User: The target is a C1q domain-containing protein from gobies (Gobiidae), possibly just one domain of it: MQTAVLVLLFGGFLSGLHAEGDQDTPDLLSMVTKLQSQVQSLQSQVQSLESSQAQLQRGSPVAFYAAFFTKSEEGNHGPFNIATTIKYKQVITNVGNGYNAATGAFTATVKGLYVFHFTMFGSFNPTPNAVASLRKNGVKLAYALDQSSSDSHDSSTRVAVVTLEAGDSVYVELQAQSYFYDYHGDHNSFSGFLLFRM

The starting design is an 84-residue minibinder: EEVVLLLDAGLRGGRIVIEAHPLPGGRRYTFELPDDASEREVEAVIERAAARIAEAIPVPDEERFREFMRAELRAMIEEMQRRR

Folding the sequences together gives this model.
């Protein structure tokens, strides 16, 4: 009732060439052996393809760039009573698909050294208080303050170079009671890329 | 220690000021130039800053990191000059 019985049942179906009076068992064993060899060959091919796919993906770039509003939108965002993740809705680049516009978060798929930029603009004089922080898994990494004066050079760009583990989540959080202005996605952005795999 | 480097740039009284904070507990570096600096002056500051920052940060590929730093510093300086 083992594999041999099962093979004999299917062997009759697959054979087609032998007379019923012949001992079909030797021919069925030959067919089973050939099929087992083919299965082993296919299994080796699958392993080779999986290895090649992994090799191609090891060098794949990871980068994203998202603006806050789409091209047809403008206005204030905030203030809110609680700190709130900024969801950059206009995804311009998302190589590696790490950025999720629904959450506003980038998720690292590989361990490495990453670079993040975020730009924030308080827009008008007197300038609104725009305070945000770059966070990893709830922990603050850096923050920008845009209380730009009208004399009036904006210093709101922050760059952070960060080591990440696979699965780490990075996002920008707007401080409670803070707000910013965006015009067609031109002034507020979040971007990042993998500099070195580790 | 999850952050290796923070870079900030700003304008202060006709000068572009760049601050770099390599590694937690590392020395803060400040680099300044006039906001109307010539291309040659900009390049000199970029090379000096990239070298100092790269010396402070252990990375797998120092030459590639210097290249990245040069490009980043140039982008920051050009943005500040455009805004002045």
């Amino acid at each position: 009732m083992q594999t041999a019985v099962l093979v004999l049942l299917f062997g009759g179906f697959l054979s087609g060439l032998h007379a019923e009076g012949d001992q079909d068992t030797p021919d069925l064993l030959s067919m089973v052996t050939k099929l087992q060899s083919q299965v082993q060959s296919l299994q080796s091919q699958v392993q080779s393809l999986e290895s090649s796919q992994a090799q191609l993906q090891r060098g794949s770039p990871v980068a994203f760039y998202a603006a806050f509003f789409t091209k047809s939108e403008e206005g204030n965002h905030g203030p809110f009573n609680i700190a709130t993740t900024i969801k950059y809705k206009q995804v311009i680049t998302n190589v590696g698909n790490g950025y999720n516009a629904a959450t506003g978060a980038f998720t690292a798929t590989v361990k490495g050294l990453y670079v993040f930029h975020f730009t924030m603009f308080g827009s008008f004089n007197p300038t609104p208080n725009a305070v945000a922080s770059l966070r990893k898994n709830g922990v603050k990494l850096a923050y920008a303050l845009d209380q730009s004066s009208s004399d009036s050079h904006d210093s709101s760009t922050r760059v952070a170079v960060v080591t990440l583990e696979a699965g780490d989540s990075v996002y920008v959080e707007l401080q409670a009671q803070s707000y910013f202005y965006d015009y067609h996605g031109d002034h507020n952005s979040f971007s990042g890329f993998l500099l070195f795999r580790m | 220690e999850e952050v290796v480097l923070l870079l900030d740039a700003g304008l202060r009284g006709g000068r572009i000021v760049i601050e770099a904070h390599p590694l937690p507990g590392g020395r803060r570096y400040t680099f300044e130039l006039p906001d109307d600096a010539s291309e040659r002056e900009v390049e000199a500051v970029i090379e000096r800053a990239a070298a100092r920052i790269a010396e402070a940060i252990p990375v797998p590929d120092e030459e590639r990191f210097r290249e990245f730093m040069r490009a980043e510093l140039r982008a920051m300086i050009e943005e500040m000059q455009r805004r002045r």

Where does it sit?

Model: Its first strand pairs with the target strand around Val159 and Val161, while a loop and its second helix cover His117, Leu195 and Phe196. Residues numbered above 84 are the target's; the rest are the binder's. All structures and binding effects here are computed, not measured.

User: With that as the baseline, what does E2L/V4F/D8K do? Glu2 and Asp8 form salt bridges with Lys136 and Arg158, and Val4 hydrogen-bonds to Val161's backbone.

Model: The modelled interaction gets weaker. Phe4 lies against Leu141 and Val162, but both bridges and that backbone bond disappear. Lys8 also puts a positive charge beside Arg158, so repulsion may contribute.

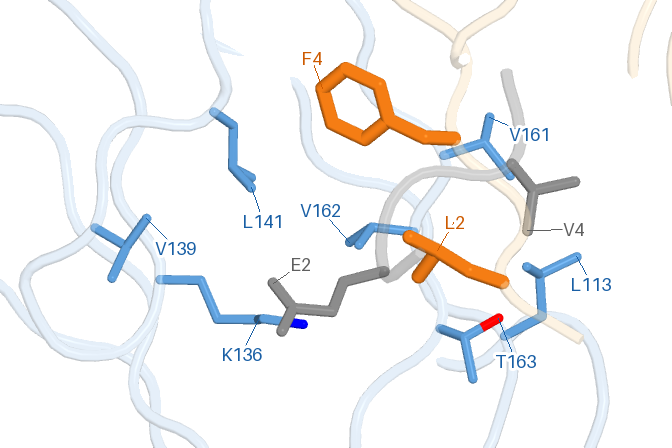
V4F and E2L near Lys136, Leu141 and Val162, with old side chains gray, new ones orange and target residues blue. Dashes in these pictures mark polar contacts in a single prediction; the text goes by what most predictions agree on, which may be fewer bonds.

User: And L6M/A9F? In the first strand, Leu6 rests on Ala160 and Ala9 grazes Ser155.

Model: This mutant is predicted to be neutral. Met6 also reaches Ala142 and Arg158, while Phe9 meets Val159 and bonds to Thr157's backbone. The binder shifts and Glu72 leaves Val159, perhaps offsetting those gains.

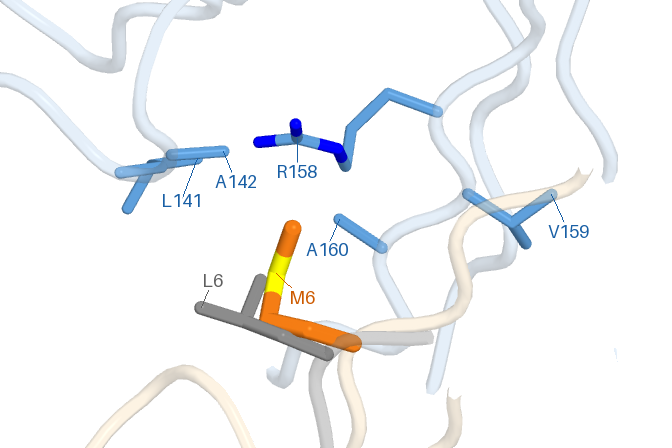
L6M beside Ala142, Arg158 and Ala160.

User: What about E2D/L11I/V59S? Glu2 pairs with Lys136, Leu11 brushes His153, and loop residue Val59 skims Leu113 and Phe196.

Model: It is predicted to be harmless. Asp2 keeps the salt bridge, and the other two positions remain peripheral, which probably explains the tolerance.

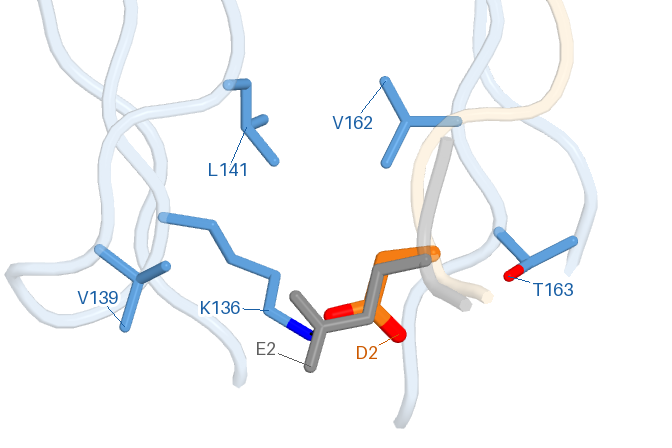
E2D near Lys136 and Thr163.

User: How does L5I/E72R fare? Leu5 packs against Val161 and bonds to its backbone. Glu72, on the helix, hydrogen-bonds to His117 and touches Val159.

Model: It is expected to reduce affinity. Ile5 keeps only the backbone bond, Arg72 leaves His117, and Arg64 loses its bond to Leu195. Although Ile57 now reaches Val161, branched isoleucine at position 5 may fit less well than leucine.

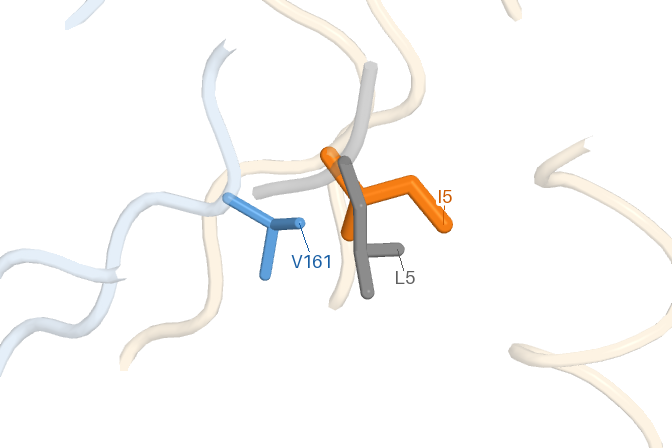
L5I beside Val161.

User: E2R/G10A reverses the charge facing Lys136 and replaces a glycine that brushes Ser155. What happens?

Model: The predicted effect is neutral. Arg2 loses the salt bridge but keeps its backbone bond to Thr163, Glu1's backbone picks up Lys136, and Ala10 makes no lasting contact. The bridge seems dispensable.

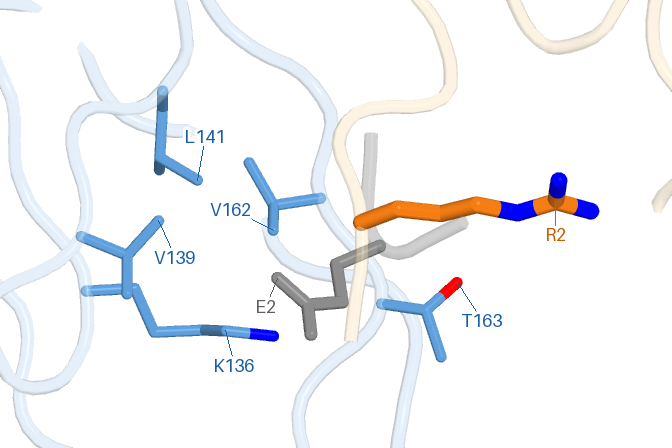
E2R near Lys136 and Thr163.

User: And L11T/M80T? Leu11 only grazes His153, and helix residue Met80 has no steady partner.

Model: Expected affinity hardly changes. Thr11 hydrogen-bonds to Asp154, while Thr80 stays clear of the target. An exposed bond competes with water, so it may add little.

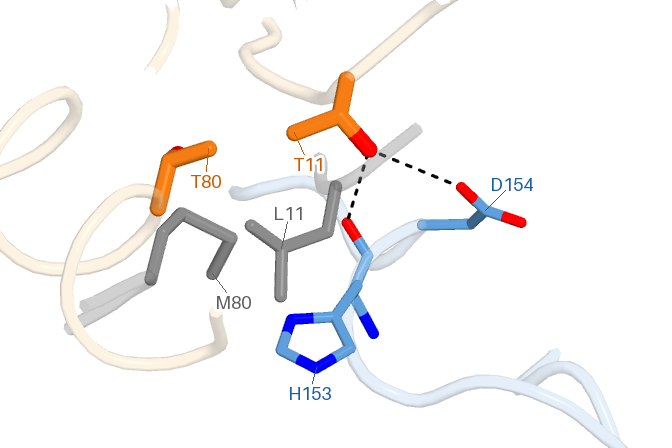
L11T and M80T, with His153 and Asp154.

User: What of F65E/R84K? Phe65, on the helix, lies against Leu195 and Phe196, while terminal Arg84 holds nothing steadily.

Model: This is predicted to be strongly deleterious. Glu65 scarcely reaches Phe196, Pro60 slips off that residue, and Lys84 merely brushes Asp154. Replacing a ring with a charge on this hydrophobic patch is the likely cause.

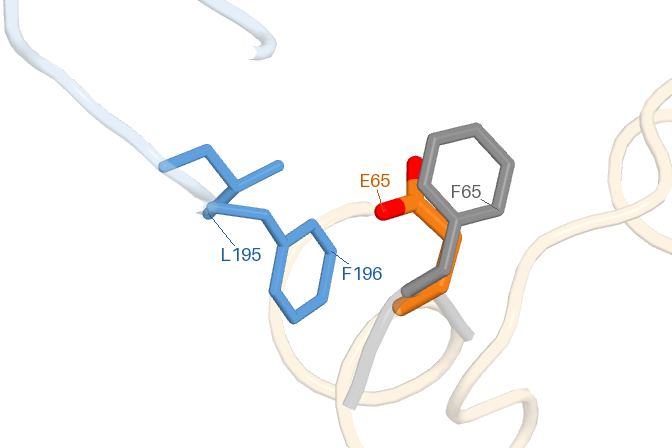
F65E beside Leu195 and Phe196.

User: How about E2L/L5R/L7H? Glu2 holds Lys136 and Thr163, while Leu5 and Leu7 pack against Val161 and Val159 and bond to their backbones.

Model: The modelled interaction gets much weaker, and the binder moves. Leu2 now bonds to Val161, Arg5 turns to Tyr143 and Ala144, His7 loses steady contact, and Asp8 leaves Arg158. Polar side chains facing the two valines probably disrupt the strand pairing.

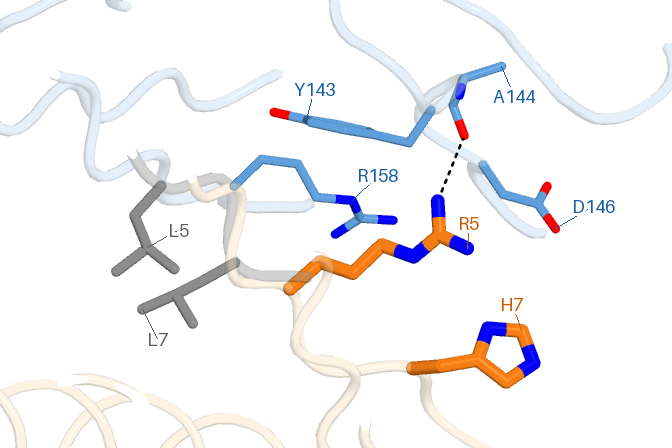
L5R and L7H near Tyr143, Ala144 and Arg158, with the old binder laid onto the new pose.

User: And P60I/F65L/E72D? Pro60 covers Phe196 and Met198, Phe65 covers Leu195 and Phe196, and Glu72 touches His117 and Val159.

Model: These substitutions are predicted to be harmful together. Ile60 loses contact, Leu65 only skims the patch, and Asp72 keeps His117 but not Val159. Thinner packing around Phe196 is a plausible reason.

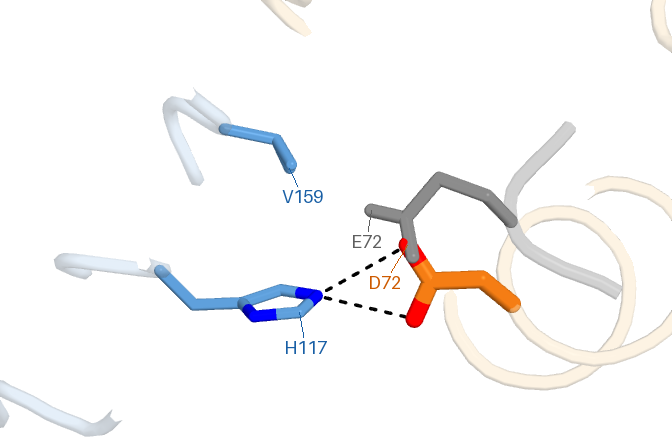
E72D beside His117 and Val159.

User: What does D8L/E72K do to a design where Asp8 pairs with Arg158 and Glu72 with His117?

Model: The pair is predicted to be harmless. Both polar links go, and Leu7 stops packing on Val159, but Leu8 still leans on Arg158, Lys72 touches Val159, and Leu6 gains Leu145. Neither link appears essential.

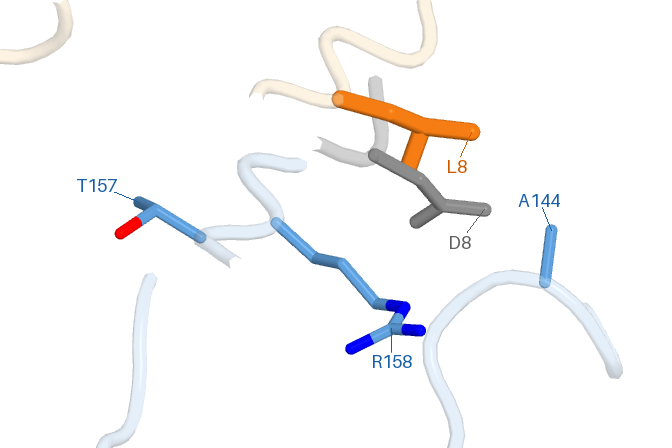
D8L near Thr157 and Arg158.

User: And E2A/L7I, where Glu2 bridges to Lys136 and Leu7 rests on Val159?

Model: The modelled interaction stays about the same, so the start remains the baseline. Ala2 touches Lys136 without a bridge, and Ile7 loses the Val159 packing. Both keep their backbone bonds, which may be what counts.

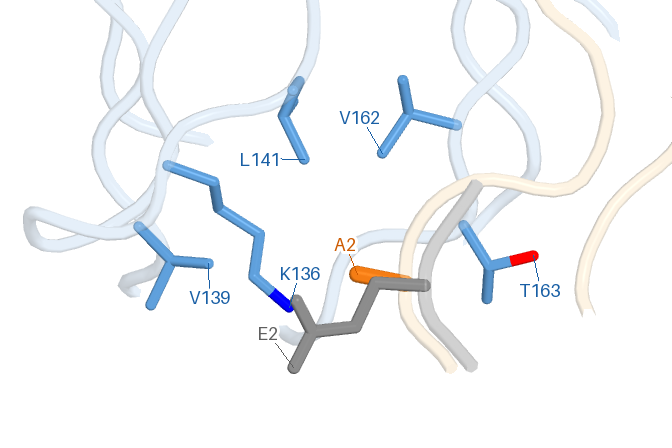
E2A near Lys136 and Thr163.

User: What about L6I/G10R? Leu6 sits on Ala160, and Gly10 brushes Ser155.

Model: This mutant is expected to enhance affinity and becomes the baseline. Ile6 spans Ala142 and Ala160, while Val3 gains Leu113 and backbone bonds to Thr163. Arg10 has no steady contact, so strand-favoring isoleucine may be settling the pairing, though its effect isn't isolated.

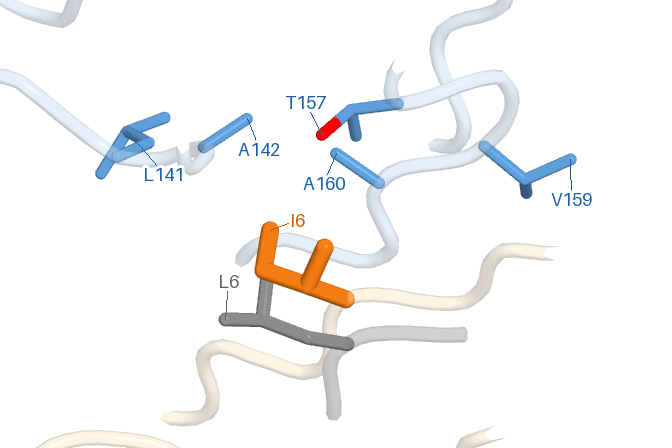
L6I beside Ala142 and Ala160.

User: On that baseline, what does V3I/V4T/L7I do? Val3 meets Leu113 and Thr163, Val4 touches Leu141, and Leu7 bonds to Val159's backbone.

Model: It is predicted to be beneficial, and all three substitutions carry forward. Ile3 and Ile7 keep those contacts, Thr4 only grazes Leu141, Val161 and Val162, and Met76 gains Val159. That new packing may help, but the contacts don't single out a substitution.

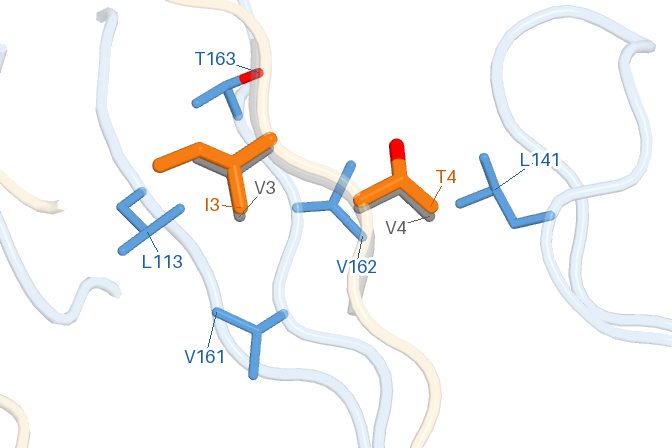
V3I and V4T near Leu113, Leu141 and Thr163.

User: And I6L/E19P? Ile6 covers Ala142 and Ala160, while Glu19, in the second strand, has no steady target contact.

Model: The modelled interaction gets weaker. Leu6 touches both alanines and Pro19 stays off the target, but Glu72 loses its packing on His117 and Val159. Proline may distort the binder's sheet, or leucine may suit the strand less well.

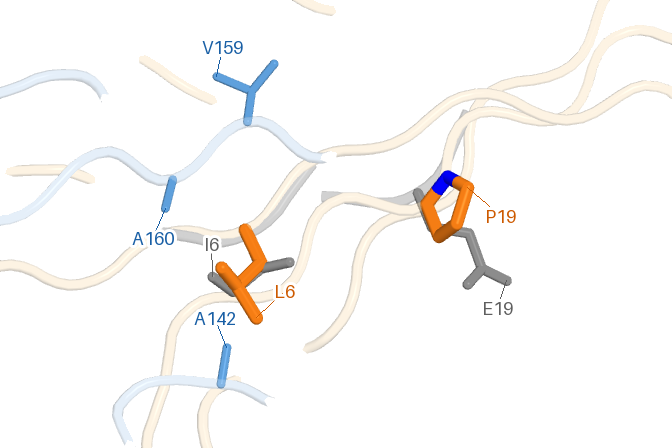
I6L and E19P, with Ala142 and Ala160 and the old binder laid onto the new pose.

User: How does I7H/F65L fare? Ile7 bonds to Val159's backbone, and Phe65 lies on Leu195 and Phe196.

Model: It is expected to reduce affinity sharply. The pose shifts, and although His7 keeps the bond and packs against Val159, Leu65 only grazes Leu113 and Leu195. New contacts from Val59 to Phe196 and Arg83 to Asp154 don't compensate. Losing the ring probably hurts, and histidine may too.

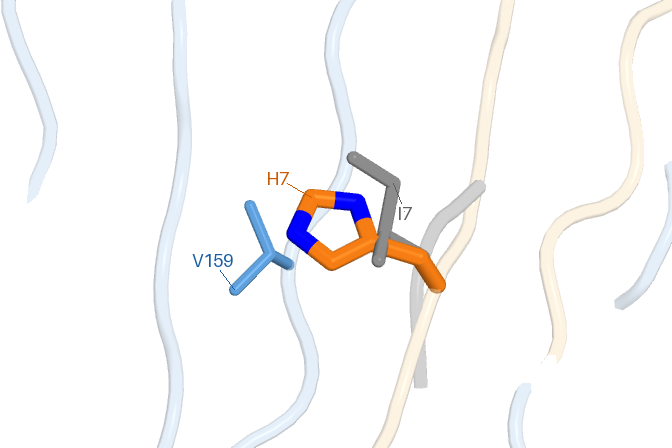
I7H beside Val159.

User: Which design comes out best?

Model: The one carrying V3I/V4T/L6I/L7I/G10R, with a confidently modelled interface and predicted binding far stronger than the start's: EEITLIIDARLRGGRIVIEAHPLPGGRRYTFELPDDASEREVEAVIERAAARIAEAIPVPDEERFREFMRAELRAMIEEMQRRR

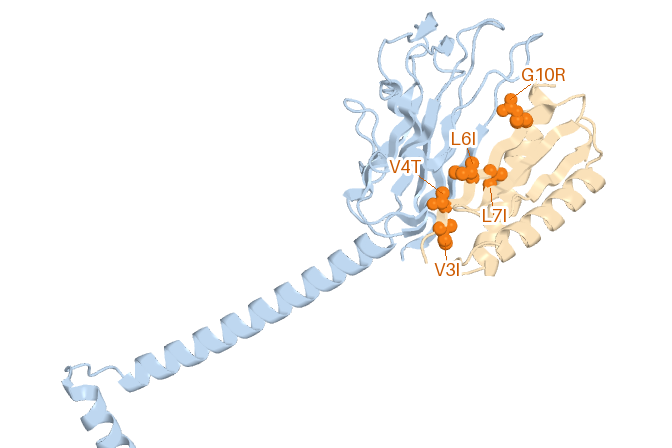
The final complex, target pale blue and binder pale orange, with side chains that differ from the start as orange spheres.

User: What does this target want from a binder?

Model: The predictions favor a strand paired along Thr157 to Thr163, with aliphatic side chains: Ile3 against Leu113, Leu5 against Val161, Ile6 over Ala142 and Ala160, and isoleucine or leucine at 7. They also favor covering the hydrophobic patch around Leu195 and Phe196 with Pro60, Phe65 and Phe68, though Phe68 is never varied.

Position 2 tolerates varied side chains, and the polar links from 8 and 72 seem optional. Mutants that replace Phe65, or carry arginine or isoleucine at 5, histidine at 7, lysine at 8 or proline at 19, all have weaker predicted binding. Those choices are best avoided, although each appears only alongside other substitutions.